Q: The target is a hydrogenase maturation protease from unclassified Spirochaetota.

Target sequence: MNRNRVLVYGYGNPGRQDDGLGPACAERVDSERPPGVVTDSNYQLQVEDALAVSQCDTVIFVDASSTGVEPFSYTELEPSNETTFTTHAVSPSSVLALCRDMYGKSTRAYLLAIRGYGWEFGANLTPAAEKNLEEAHRFLKKKIHELTNAAPRRGPLRARNRSFATSLKIYC

Starting minibinder: MRRRLSREEIKEEIERKVKAFKKYLGIMVNQILEEYREAPPEEREEVLETARERFEFFTGQFLEEIIKVLE

A: All structures and binding effects here are computed predictions, not measurements.

Q: The first round makes K23R, in the binder's first helix. What happens?

A: Predicted binding is essentially unchanged. Lysine hydrogen-bonds to the backbone of the target's N81, while arginine, also long and positively charged, rests against that residue. The starting design remains the current lead.

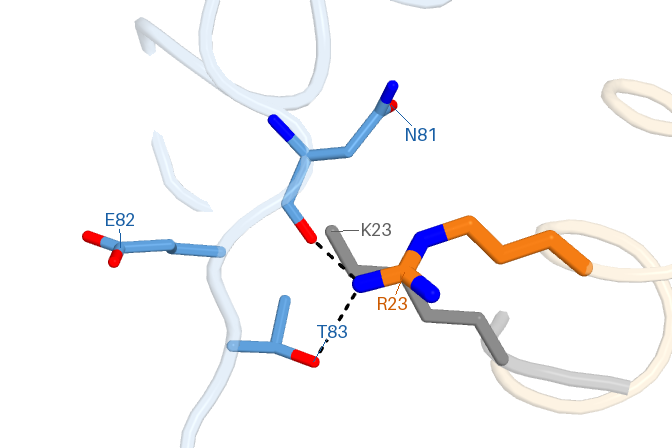
K23R near target N81, E82 and T83, with the old side chain gray, the new one orange and target residues blue. Here and below, any dashes link polar atoms that lie close in one sampled model; the discussion ignores those that don't recur across predictions.

Q: What about R16Q/K17R/N30W, all in the first helix?

A: This is a poorer predicted binder, so it is dropped. R17 preserves lysine's hydrogen bond to the backbone of target M102. However, Q16 gives up a faint contact with target D101, W30 gives up those with target F85 and H88, and the binder's Q61 leaves target Y103. No single mutation can be blamed.

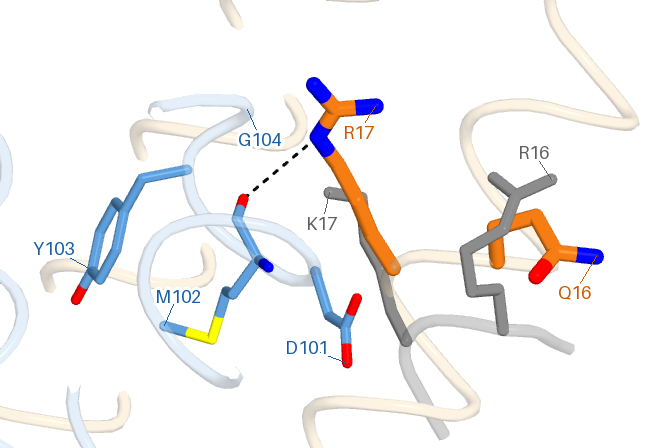
K17R and R16Q beside target D101, M102, Y103 and G104.

Q: And E34D, further along that helix?

A: The modelled interface improves, making this the current lead. Glutamate had no stable partner, whereas aspartate, one carbon shorter, hydrogen-bonds to target H88. The binder's K23 and I27 also gain contacts with the target loop carrying T83, T84 and T87, so the benefit may come from how the whole helix settles.

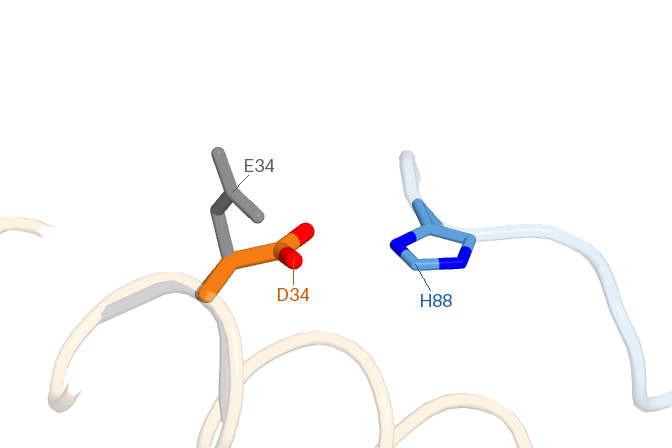
E34D near target H88, with the old binder laid onto the new pose.

Q: How does Q61M fare, in the second helix?

A: It is predicted to bind more weakly and is discarded. Glutamine touches both L51 and Y103 of the target, but methionine keeps only L51, and some first-helix contacts go too. A polar amide may suit the tyrosine's hydroxyl better than a nonpolar side chain does.

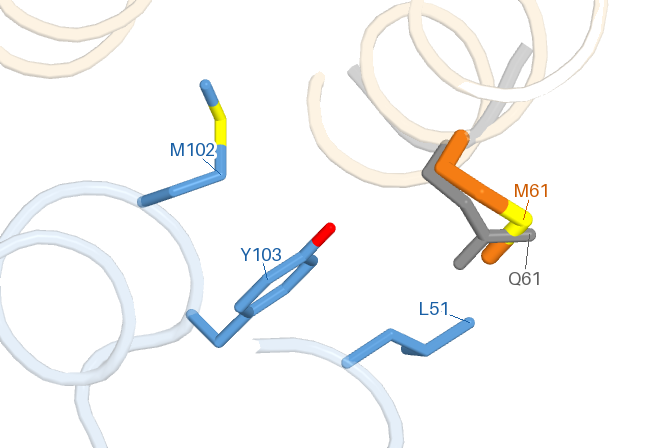
Q61M with target L51, M102 and Y103.

Q: What does F57M do, one turn earlier?

A: The predicted effect is negative, so phenylalanine stays. Its ring lies against target E48 and L51, while methionine reaches only E48. The binder's Q61 gains a hydrogen bond to target Y103, but contacts with target T84 and T87 disappear. A broad, rigid ring probably covers the leucine better than a flexible chain.

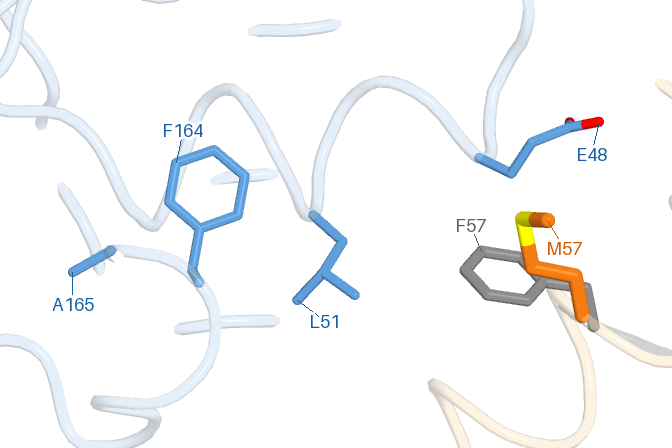
F57M with target E48, L51, F164 and A165.

Q: What follows from E35V, in the first helix?

A: Predicted binding holds steady, and the mutation is not kept. In the current lead, glutamate only grazes target Q44, and valine finds no lasting partner, so there seems little to lose.

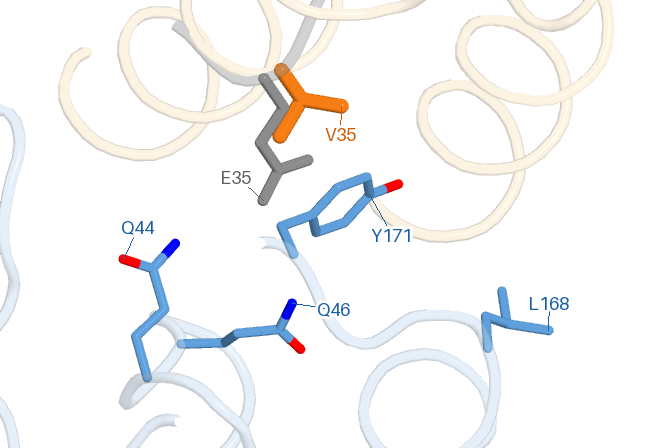
E35V with target Q44, Q46, L168 and Y171.

Q: And Y24G, in the middle of that helix?

A: It is predicted to bind more tightly and becomes the current lead. The contacts do not explain this. Tyrosine lay against target V47, S94 and L98 and hydrogen-bonded to the S94 backbone, while glycine merely brushes V47 and L98. Perhaps the ring crowded the interface, though glycine also tends to weaken a helix.

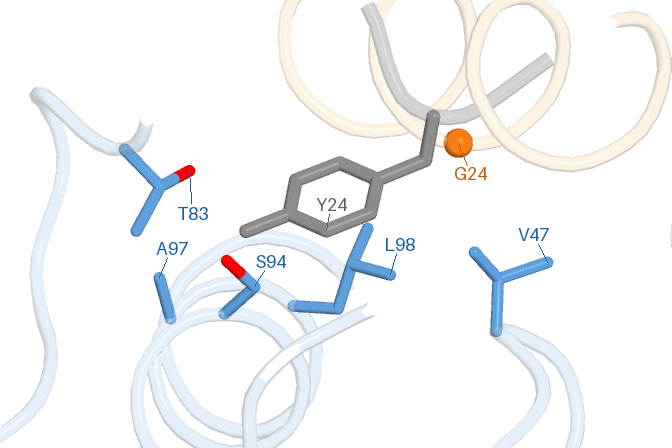
Y24G with target V47, T83, S94, A97 and L98.

Q: What about F58W, in the second helix?

A: This is predicted to stabilize the complex, and it is carried forward. Tryptophan retains contact with target V47 and M102, though not E48. The binder's K23 gains target N81 and L98, and its M28 reaches target E48, while a few other contacts lapse. The larger ring plausibly suits this hydrophobic patch, perhaps using room freed at binder position 24.

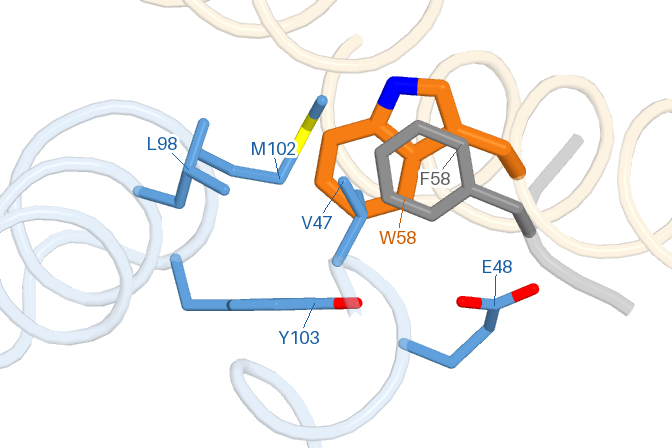
F58W with target V47, E48, L98, M102 and Y103.

Q: How does M28L/N30G/Q61L turn out, spanning both helices?

A: The modelled interface deteriorates sharply, and the set is rejected. Methionine met target V47 and E48, but L28 only skims E48. G30 loses asparagine's hydrogen bonds to the backbone of target F85 and T87. L61 keeps target L51 but loses Y103, hydrogen bond included. Losing these polar links may be costly, although the three effects cannot be separated.

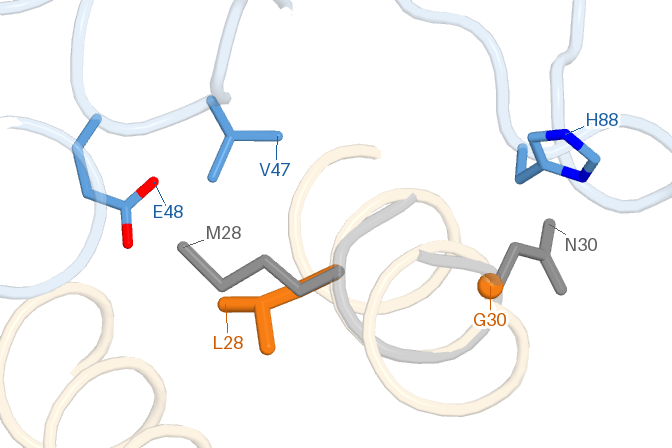
N30G and M28L with target V47, E48 and H88, the old binder laid onto the new pose.

Q: And P40G, in the loop between the helices?

A: The predicted effect is neutral, leaving the current lead in place. Neither rigid proline nor flexible glycine makes lasting contact with the target here.

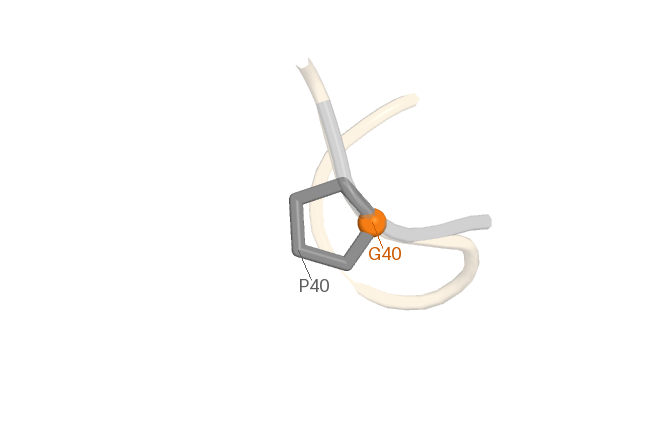
P40G, with the old binder laid onto the new pose and no target residue close enough to draw.

Q: What comes of I27L/A51G/F62Y, across both helices?

A: It is about as good a predicted binder as the current lead, and is not adopted. L27 keeps target V47 but loses V90, which the binder's Q31 picks up, possibly compensating. Binder position 51 stays off the interface, and Y62 meets target M102 as phenylalanine did.

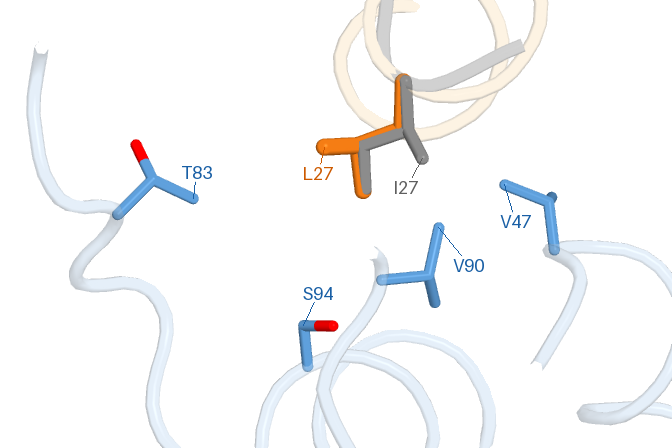
I27L with target V47, T83, V90 and S94, the old binder laid onto the new pose.

Q: What about R16N/K17E/D34E, in the first helix?

A: Together they are predicted to destabilize the complex, so none is kept. N16 loses target D101. E17 touches target M102 but, lacking lysine's donor group, forms no hydrogen bond to its backbone. E34 touches target H88 without aspartate's hydrogen bond. Removing positive charge near the acidic D101 may also hurt.

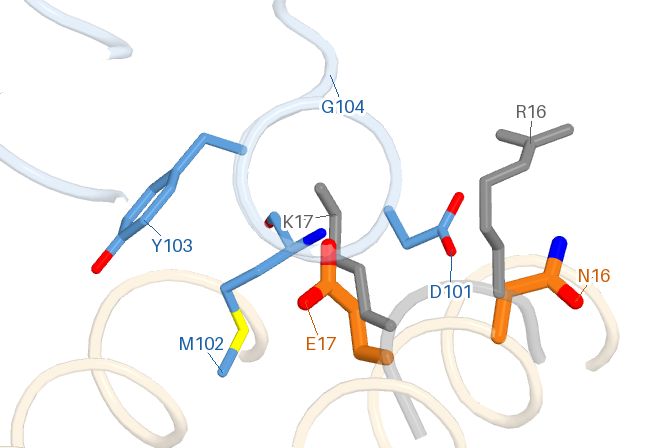
K17E and R16N beside target D101, M102, Y103 and G104.

Q: And D34E alone?

A: Predicted binding hardly moves, and aspartate stays. Glutamate loses target H88, while the binder's Q31 gains a hydrogen bond to the backbone of target L45. Aspartate's earlier advantage therefore seems to depend on context, and the previous round's loss more likely involves binder positions 16 and 17.

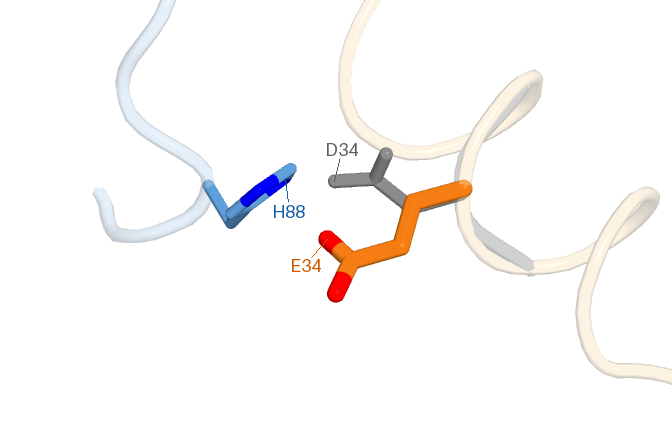
D34E near target H88, with the old binder laid onto the new pose.

Q: What does F62L do, in the second helix?

A: The modelled interface neither improves nor deteriorates, so the current lead stands. Leucine contacts target M102 just as the ring did, although the binder's E65 loses that residue and its K23 loses target L98. Aromatic character appears unnecessary here.

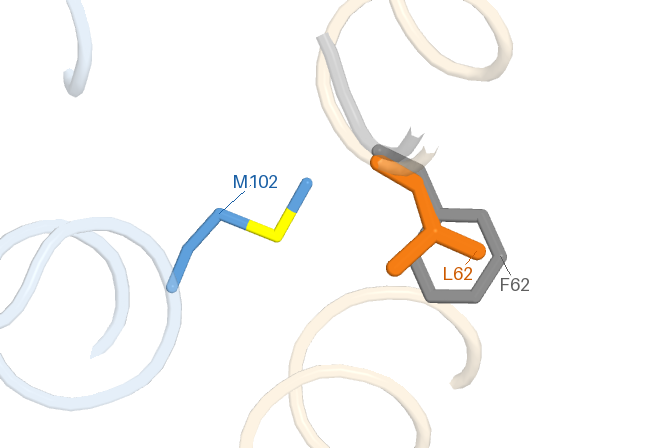
F62L beside target M102.

Q: How does R16I/M28L/G60N fare, across both helices?

A: It is predicted to bind more tightly and takes over as the current lead. I16 maintains contact with target D101 without any charge, L28 holds target V47 but releases E48, and N60 has no steady partner. The binder's Q31 gains target Q44 and the L45 backbone, and its R54 gains target Q46. No one mutation earns the credit, but L28 is evidently tolerated in this company.

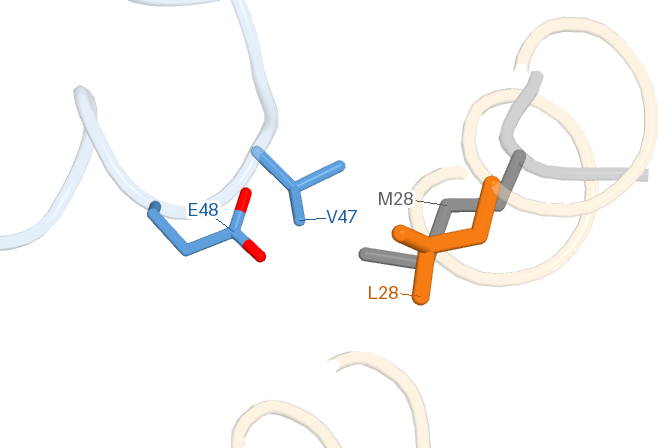
M28L with target V47 and E48.

Q: Which design comes out best overall?

A: That one, carrying R16I/Y24G/M28L/E34D/F58W/G60N. It is a far better predicted binder than the start, with a confidently modelled interface.

Final sequence: MRRRLSREEIKEEIEIKVKAFKKGLGILVNQILDEYREAPPEEREEVLETARERFEFWTNQFLEEIIKVLE

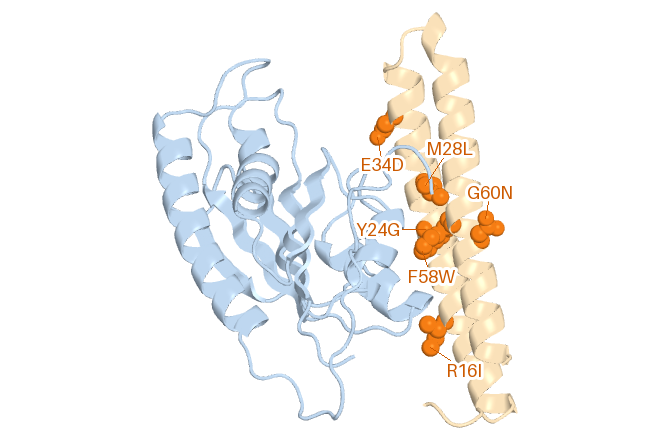
The final complex, with the target pale blue, the binder pale orange and side chains that differ from the start as orange spheres.

Q: What does this target want from a binder?

A: The predictions favor hydrophobic cover for the target's V47, L51, V90, L98 and M102. On the binder, that means tryptophan at 58, phenylalanine at 57, aliphatic side chains at 27 and 28, and phenylalanine, tyrosine or leucine at 62. Glycine is preferred to tyrosine at 24.

Around this core, they favor polar partners. The binder's K17 and Q31 hydrogen-bond to the backbones of target M102 and L45, its K23 to target N81, and its Q61 to target Y103, while its R54 forms a salt bridge with target E48. The binder's I16 and A20 lie against target D101, and its E65 against target M102 and Y103. Aspartate at binder position 34 helps early on but is not a steady contact in the final model.

The predictions argue against methionine at binder positions 57 or 61. More tentatively, since these appear only in combinations, they disfavor leucine at 61, replacing N30, glutamate at 17, and glutamine or asparagine at 16.